Biochemist: The target is elongation factor P from Sphingomonadales, possibly only one domain of it. The binder is a 91-residue minibinder.

Target sequence: MPILVAAVCLAAPAPALSQSGAPLTTLPVGRYQCSLPGDAGGAAWVPIEELRFSIKNASRYLSPQGDGTYLMRGKELVFTRGPLKDQRFQRMGTSILRKIGVDGSLSRLRCVRTGPLQ

Starting binder sequence: QFNRDIFNRDPEDRDAAFSWISEILDPLSDDGAVRYLNNQAREAEQDGVDSSIVDSLRSAAKALSRSPGYRVTLRYNPETGRPEATYTRRQ

Modelled complex:
């Protein structure tokens, strides 16, 4: 009995799983547009037109400045080549992304799938 | 439009959007939060977002305007298909 309660050696609670162990996935194919929230007295959101992209098959993307590749692991998107290289986003639903800042925190920049590819 | 792509889509995107709004409201003053919610509701309504969602944003703005020192946390409950609001006193 007491030895089985030593199974209470409930190892320290497992830390939140890191993104490095998450399965590889893909982001929904389509066009994405990004925005920041507006001021309380202004528009609810302000588009960031230069940060737009289309997600394609085979983990590729297009942007106005060229194409590249991305990696989607669990809920984290990382652009790995091309004009958006090294930008990181977290998926917050099916097709909503929030930019991850250089300090690793979620920023107020949000990208949303707005339509299918042409 | 952008608001329709967020609010008129599936429940997970709806809940993510409400959670995002809650985070935007947190650093705002009481008056700022009320103004933001009303502006978001107006833009969502203009874009054709479902009236239950627009009404929930306006109801939250009204409740906050009557309750100085409170914050609101917004969620979308996929099981009930309804917006939910929780009010807590600021620290």
């Amino acid at each position: 009995m007491p030895i089985l309660v030593a199974a209470v050696c409930l190892a320290a609670p497992a830390p939140a799983l890191s993104q490095s162990g998450a399965p590889l996935t893909t982001l929904p194919v389509g066009r994405y547009q990004c925005s920041l929230p507006g001021d309380a007295g202004g528009a609810a959101w302000v588009p960031i037109e230069e940060l737009r992209f289309s997600i394609k098959n085979a983990s590729r993307y297009l942007s106005p400045q060229g194409d590249g590749t991305y990696l989607m692991r669990g809920k984290e998107l990382v652009f790995t080549r091309g004009p958006l290289k090294d930008q990181r986003f977290q998926r917050m639903g099916t097709s909503i992304l929030r930019k991850i800042g250089v300090d690793g925190s979620l920023s107020r920049l949000r990208c949303v799938r707005t339509g299918p590819l042409q | 439009q952008f608001n329709r792509d967020i609010f008129n889509r599936d429940p997970e995107d709806r809940d993510a959007a409400f959670s995002w709004i809650s985070e935007i409201l947190d650093p705002l003053s009481d008056d700022g939060a009320v103004r933001y919610l009303n502006n978001q509701a107006r833009e969502a309504e203009q874009d054709g977002v479902d009236s239950s969602i627009v009404d929930s944003l306006r109801s939250a703005a009204k409740a906050l305007s009557r309750s100085p020192g409170y914050r609101v946390t917004l969620r979308y409950n996929p099981e009930t298909g309804r917006p939910e609001a929780t009010y807590t006193r600021r620290q």

Both the structures and the binding outcomes discussed here are computed, the outcomes from how well predicted interfaces score, and nothing has been measured. The starting binder is the first parent sequence. What happens with D10E, in a loop, E12Q, in the second helix, and R35M, in the third?

Structural biologist: The modelled interaction gets weaker, so the parent sequence stays. In the parent, D10 hydrogen-bonds to the target's T94, E12 only grazes G93 and T94, and R35 lies against A40. The new design has no reliable modelled placement, so its contacts can't be read, and the three edits can't be told apart.

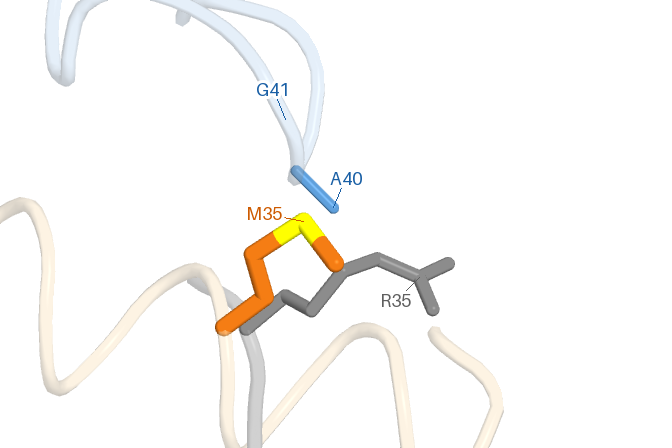
Close-up of R35M with the old side chain in gray, the new one in orange and the target's A40 and G41 in blue. In every panel, a dashed line is a polar contact in that particular model; a bond that most other predictions lack is treated as absent in the text.

Biochemist: Take F2Q alone, in the first helix.

Structural biologist: Predicted binding is about unchanged, and the parent sequence stays. F2 rests against the target's S35, W45 and V112. Q2 keeps W45 and V112 and adds hydrogen bonds to Q33, on both its backbone and its side chain. Polar bonds probably make up for the lost aromatic surface.

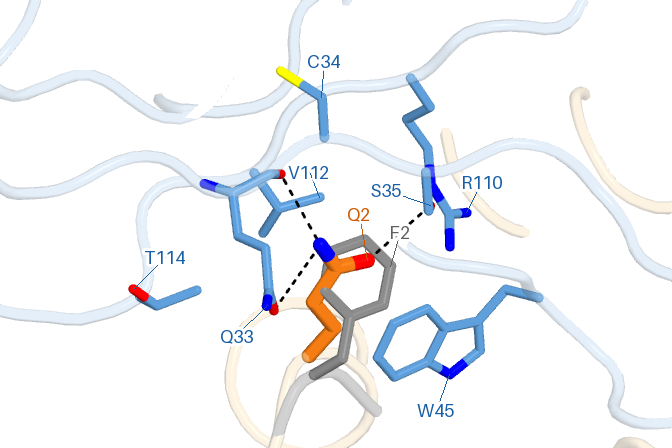
Close-up of F2Q with the target's Q33, C34, S35, W45, R110, V112 and T114.

Biochemist: Next come R9G in the first loop, E23N in the second helix and G32D in the third.

Structural biologist: This one is expected to be a weaker binder, and it is not carried forward. R9 had hydrogen bonds to the target's S95 and to the backbone of R113, E23 had a salt bridge with R98, and G32 brushed A40. The model gives no trustworthy pose for the new design. Glycine has no side chain to replace R9's bonds, and asparagine has no charge to offer R98, but the blame can't be divided.

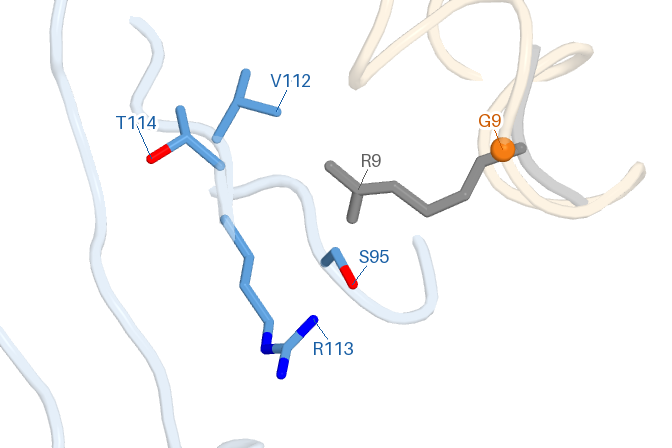
Close-up of R9G with the target's S95, V112, R113 and T114.

Biochemist: How about E12A and A16I in the second helix, with Y36M in the third?

Structural biologist: Weaker, by prediction, so the parent sequence is kept. E12 has only a light touch on the target's G93 and T94, while A16 sits against M92. Y36 lies on A40 and A44 and hydrogen-bonds to A44's backbone. The new pose is too uncertain to read. Methionine can't supply tyrosine's side-chain hydrogen bond, which may be part of the loss.

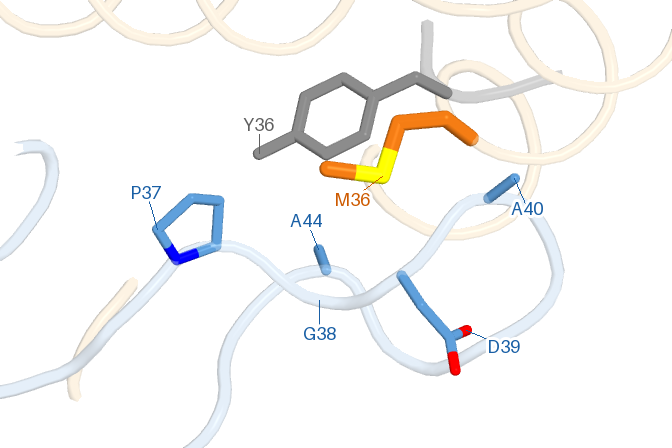
Close-up of Y36M with the target's P37, G38, D39, A40 and A44.

Biochemist: Now Q1Y at the start of the chain, D5V in the first helix and E12N in the second.

Structural biologist: The modelled interaction weakens again, and the parent sequence stands. Yet Y1 gains contacts where Q1 had no steady one: it hydrogen-bonds to the target's Q33 and lies against Q33 and T114. V5 still rests on T114, as D5 did, and N12 grazes M92 and G93. These contacts don't explain the result.

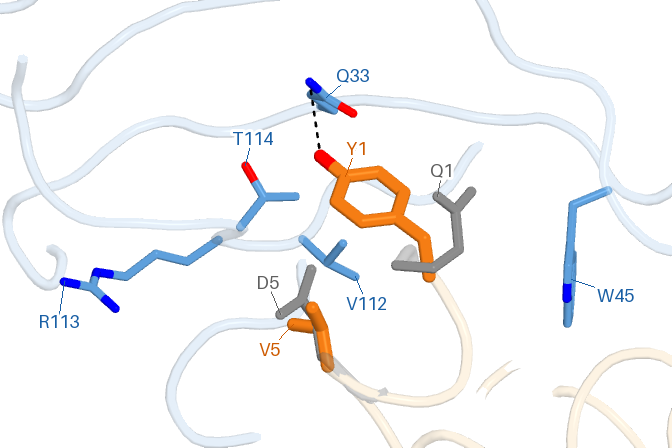
Close-up of D5V and Q1Y with the target's Q33, W45, V112, R113 and T114.

Biochemist: Consider E23N and I24V in the second helix, plus R35D in the third.

Structural biologist: It is expected to be a weaker binder, so none of the three is kept. E23's salt bridge with the target's R98 shrinks to a light touch from N23. V24 still covers P37, and D35 still meets A40. W20 gains a hydrogen bond to R108's backbone. Losing the charge pair is the likeliest cause, though no single edit is isolated.

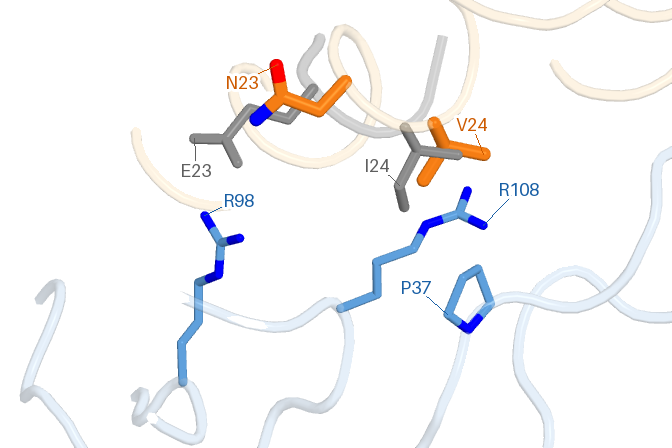
Close-up of I24V and E23N with the target's P37, R98 and R108.

Biochemist: And I6V in the first helix with Y36V in the third?

Structural biologist: Predicted binding drops, and the parent sequence remains. I6 covers the target's I96, R110 and V112, but V6 reaches only V112. V36 keeps A40 while losing A44 and the hydrogen bond to its backbone. N39 also loses its bond to G42's backbone. Valine is smaller than either original residue, which fits the thinner contact, but the two edits can't be separated.

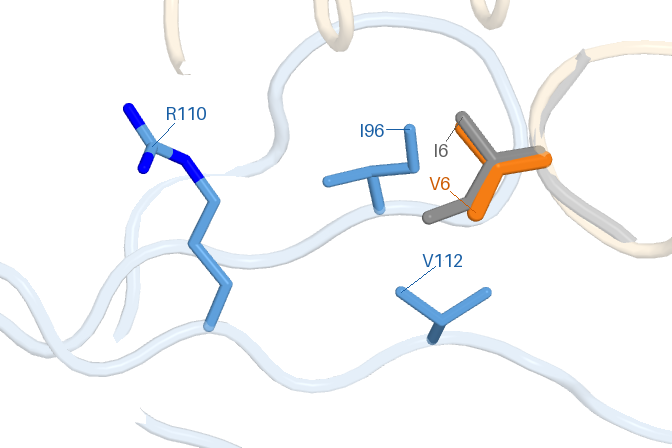
Close-up of I6V with the target's I96, R110 and V112.

Biochemist: What do E23Q, in the second helix, and Y36G, in the third, do together?

Structural biologist: The modelled interaction gets far weaker, so the parent sequence holds. E23 pairs with the target's R98, and Y36 serves A40 and A44. No dependable pose comes out for the new design. The pair removes a charge and a whole aromatic side chain, both plausible losses, in shares we can't know.

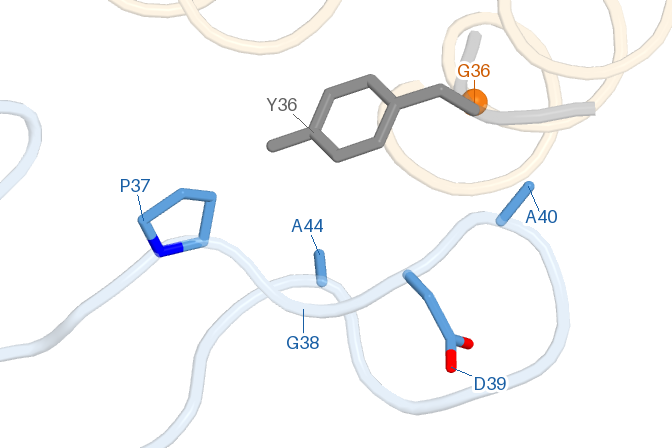
Close-up of Y36G with the target's P37, G38, D39, A40 and A44.

Biochemist: Back to position 2, in the first helix, with F2M.

Structural biologist: No real change is predicted, and the parent sequence is retained. M2 rests on the target's Q33, S35 and V112, giving up F2's contact with W45 but gaining Q33. One hydrophobic side chain seems to stand in for another here.

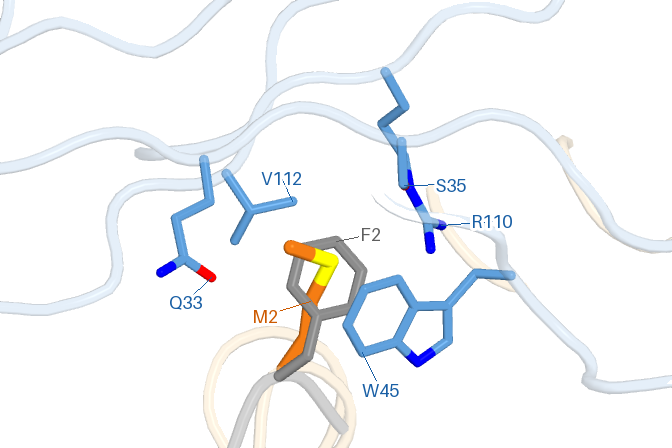
Close-up of F2M with the target's Q33, S35, W45, R110 and V112.

Biochemist: Try E12Q with I24S, both in the second helix.

Structural biologist: The two come out about level, and the parent sequence stays. Q12 grazes the target's M92 and G93, much as E12 grazed G93 and T94. S24 still touches P37, as I24 did. Elsewhere, F2 gains T114 and A16 gains I96, while D13 loses its side-chain bond to S95 and N39 its bond to G42's backbone. Gains and losses may roughly cancel.

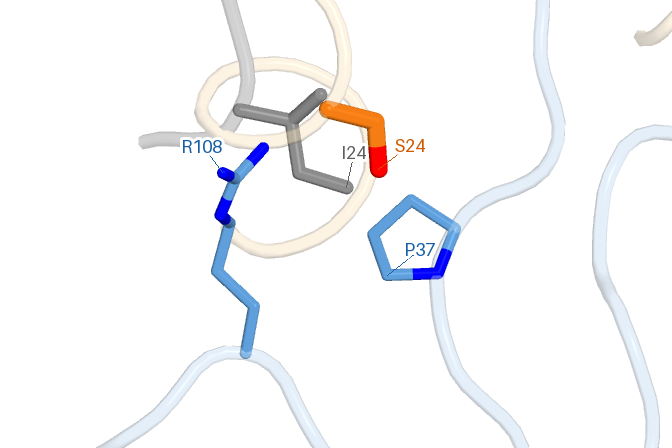
Close-up of I24S with the target's P37 and R108.

Biochemist: W20F, also in the second helix, by itself?

Structural biologist: This design is expected to be a stronger binder, and it becomes the parent sequence. W20 covers the target's P37, R98 and R110; F20 keeps all three and adds W45 and R108. I24 now meets W45 too, though D13 loses its bond to S95. Phenylalanine is smaller but still aromatic, which apparently suits this patch of rings and arginines.

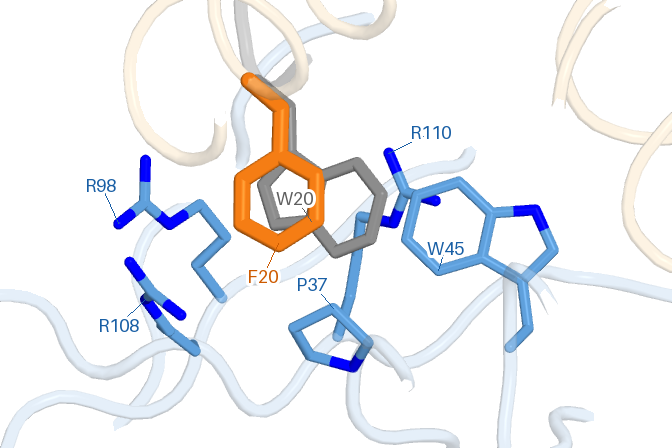
Close-up of W20F with the target's P37, W45, R98, R108 and R110.

Biochemist: On that background, F2P in the first helix and R9F in the loop after it.

Structural biologist: The modelled interaction strengthens, and both edits are carried forward. F2 lay on the target's Q33, C34, S35 and V112, whereas P2 makes only light contacts. R9 hydrogen-bonded to R113's backbone but also put a positive charge near R113; F9 has no steady contact. E43 gains a bond to W45's backbone, and D13 regains S95. Relief of charge repulsion may help, although R9G removed the same charge in a weaker combination.

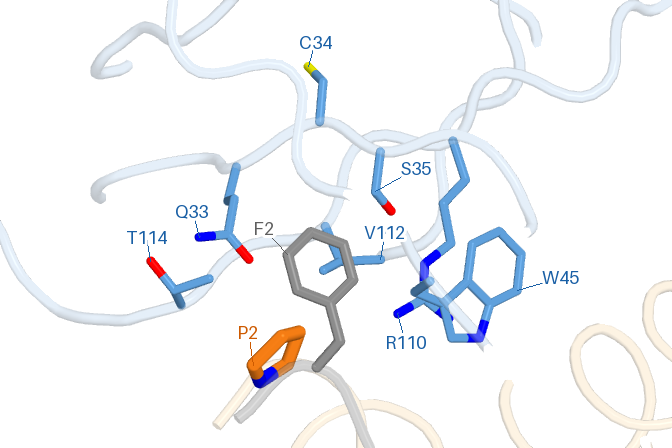
Close-up of F2P with the target's Q33, C34, S35, W45, R110, V112 and T114.

Biochemist: Then A16G in the second helix and E43F in the third.

Structural biologist: Predicted binding falls sharply, so the parent sequence is unchanged. A16 sits against the target's M92, and E43 lies on A43 and A44 while hydrogen-bonding to the backbone of A44 and W45. The new pose isn't clear enough to read. Phenylalanine can't make E43's side-chain hydrogen bonds, a likely cost, but A16G may contribute.

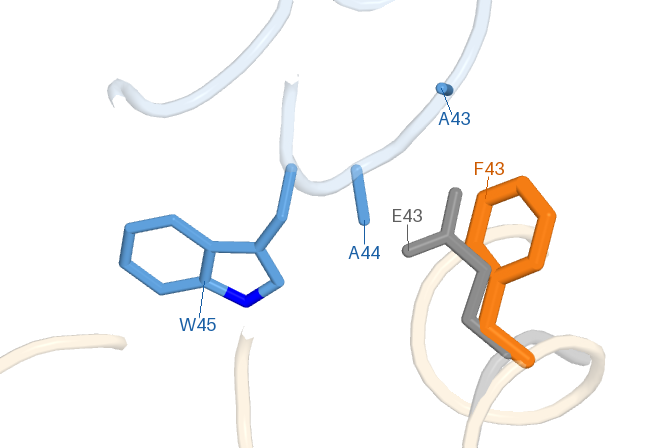
Close-up of E43F, with the variant laid onto the earlier design's pose, and the target's A43, A44 and W45.

Biochemist: D5N on its own, in the first helix?

Structural biologist: It is expected to be a much weaker binder, and it is dropped. D5 only skims the target's R113 and T114, and N5 has no steady contact. I6 gains R110 and D13 gains I96, while E43 loses its bond to W45's backbone. Such modest shifts don't account for so large a fall.

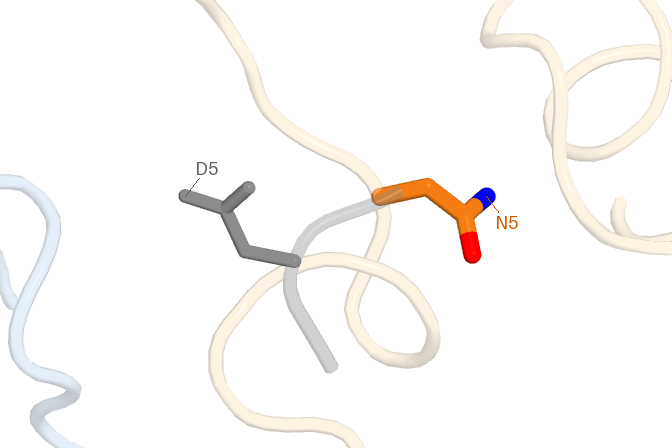
Close-up of D5N, with the old binder laid onto the new pose; no target residue is close enough to be drawn.

Biochemist: What about A17R, in the second helix?

Structural biologist: Far weaker, according to the model, and the parent sequence stays. A17 lightly touches the target's I96, whereas R17 brings a positive charge close to R110. Q40 loses its bond to W45, and E43 loses A43 and its bond to W45's backbone. Repulsion between like charges is the probable reason.

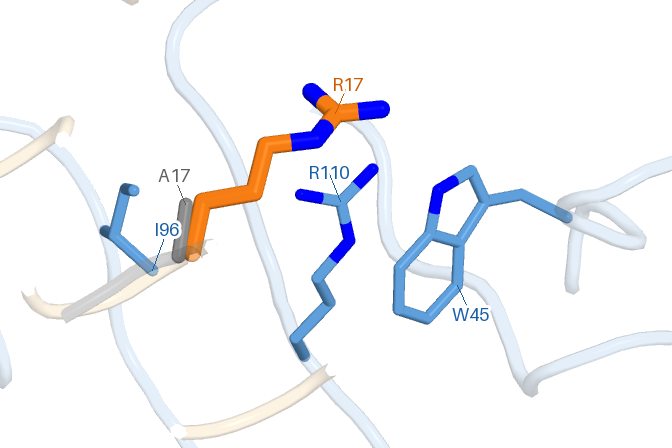
Close-up of A17R with the target's W45, I96 and R110.

Biochemist: Now D5N again, this time with F9G in the loop and F18L in the second helix.

Structural biologist: The modelled interaction gets stronger, and all three edits join the parent sequence. None of the new residues has a steady contact with the target. The gains lie elsewhere: I6 reaches S95, and E12 meets G93 and hydrogen-bonds to T94, while E43 loses A43 and its bond to W45's backbone. The contacts don't show why D5N is tolerated here but not alone.

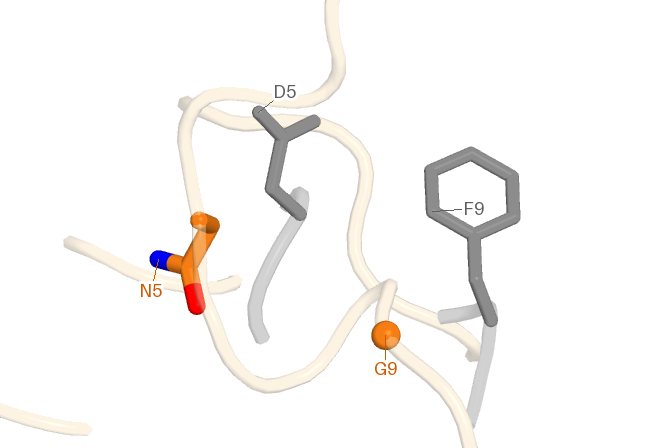
Close-up of D5N and F9G, with the old binder laid onto the new pose; no target residue is close enough to be drawn.

Biochemist: Y36L in the third helix, with nothing else changed?

Structural biologist: A weaker binder is predicted, so Y36 stays. It hydrogen-bonds to the backbone of the target's A44 and lies against that residue; L36 merely grazes G38 and A40. Q40 loses A44 as well. Leucine is hydrophobic but can't make the side-chain hydrogen bond, the likely weakness.

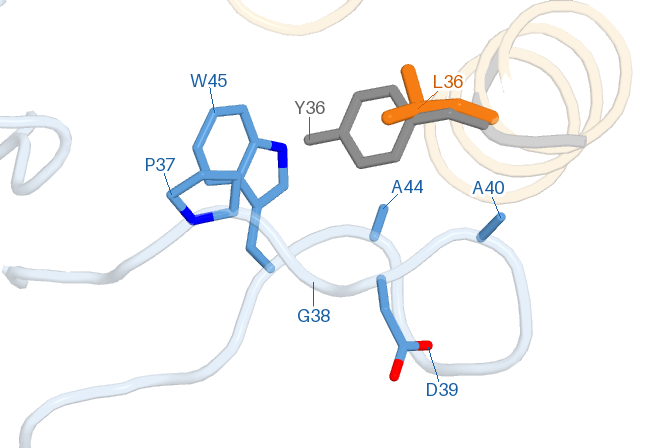
Close-up of Y36L with the target's P37, G38, D39, A40, A44 and W45.

Biochemist: Next, R14K and I24L in the second helix with G32Q at the third.

Structural biologist: Predicted binding improves, and this becomes the parent sequence. Position 14 has no steady contact before or after. I24 covers the target's P37 and W45, with its own backbone bonded to R108; L24 loses that bond but lies against all three. Q32 rests on A40, which G32 only brushed. The longer side chain at 32 may help, but the credit is shared.

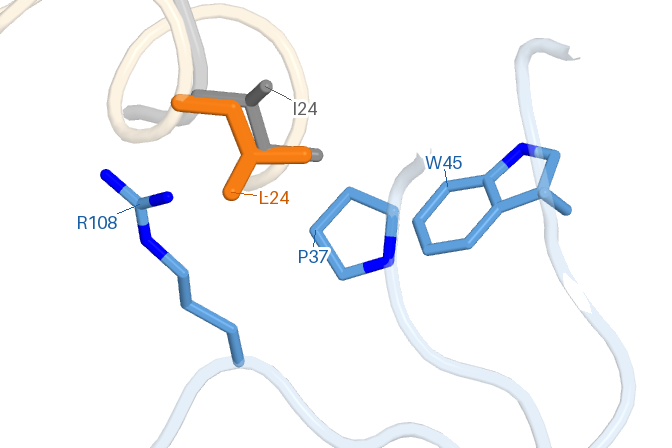
Close-up of I24L with the target's P37, W45 and R108.

Biochemist: And R35G, in the third helix?

Structural biologist: Predicted binding holds steady, and the parent sequence is kept. R35 and G35 both make only slight contact with the target's A40, so there was little side-chain contact to lose.

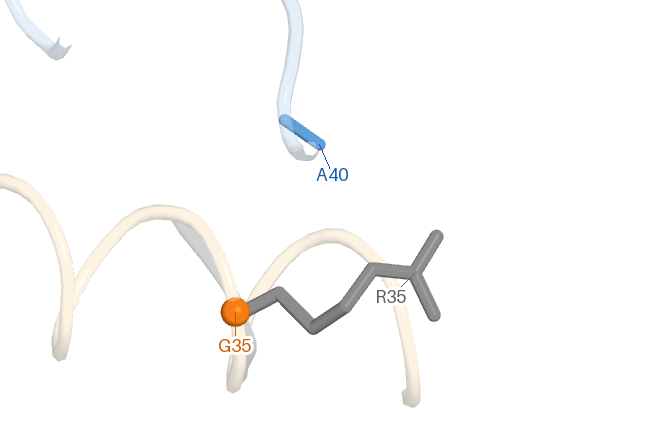
Close-up of R35G with the target's A40.

Biochemist: Which design finishes best?

Structural biologist: The one carrying R14K, I24L and G32Q on top of the earlier kept edits. It is expected to be a far stronger binder than the starting design.

Final binder sequence: QPNRNIFNGDPEDKDAALSFISELLDPLSDDQAVRYLNNQAREAEQDGVDSSIVDSLRSAAKALSRSPGYRVTLRYNPETGRPEATYTRRQ

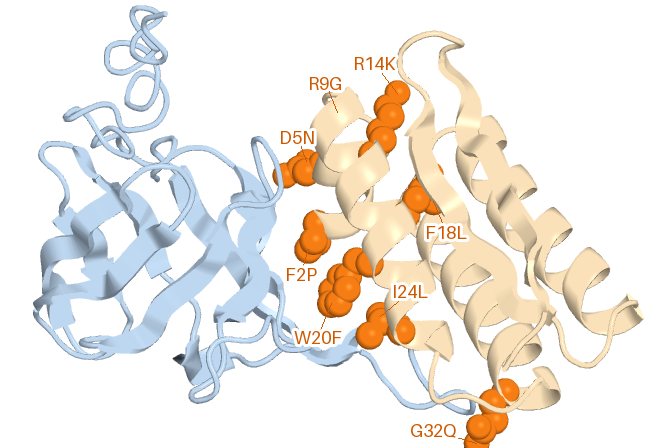
The whole final complex, with the target in pale blue, the binder in pale orange and the side chains that differ from the start as orange spheres.

Biochemist: So what does this target want from a binder?

Structural biologist: The predictions favor tyrosine at 36, for its hydrogen bond to A44's backbone; all four replacements came out weaker, and Y36L did so alone. They favor phenylalanine over tryptophan at 20, among P37, W45 and the target's arginines. Leucine at 24 suits the neighboring P37, W45 and R108, though serine was tolerated in an earlier pairing.

Acidic residues matter in the final model: E23 pairs with R98, E12 with K75, D13 bonds around T94 and S95, and E43 bonds to the backbone of A44 and W45. Support for E23 and E43 comes only from combined edits, E12Q was tolerated in one pair, and D13 was never varied. N39 and Q40 also bond to the target but were never tested.

Avoid adding positive charge near R110, as A17R did. Keeping alanine at 16 looks prudent, though its replacements were never tested alone. Positions 2 and 35 are more forgiving. Position 5 depends on its surroundings, so an edit there is best judged in the background where it will be used.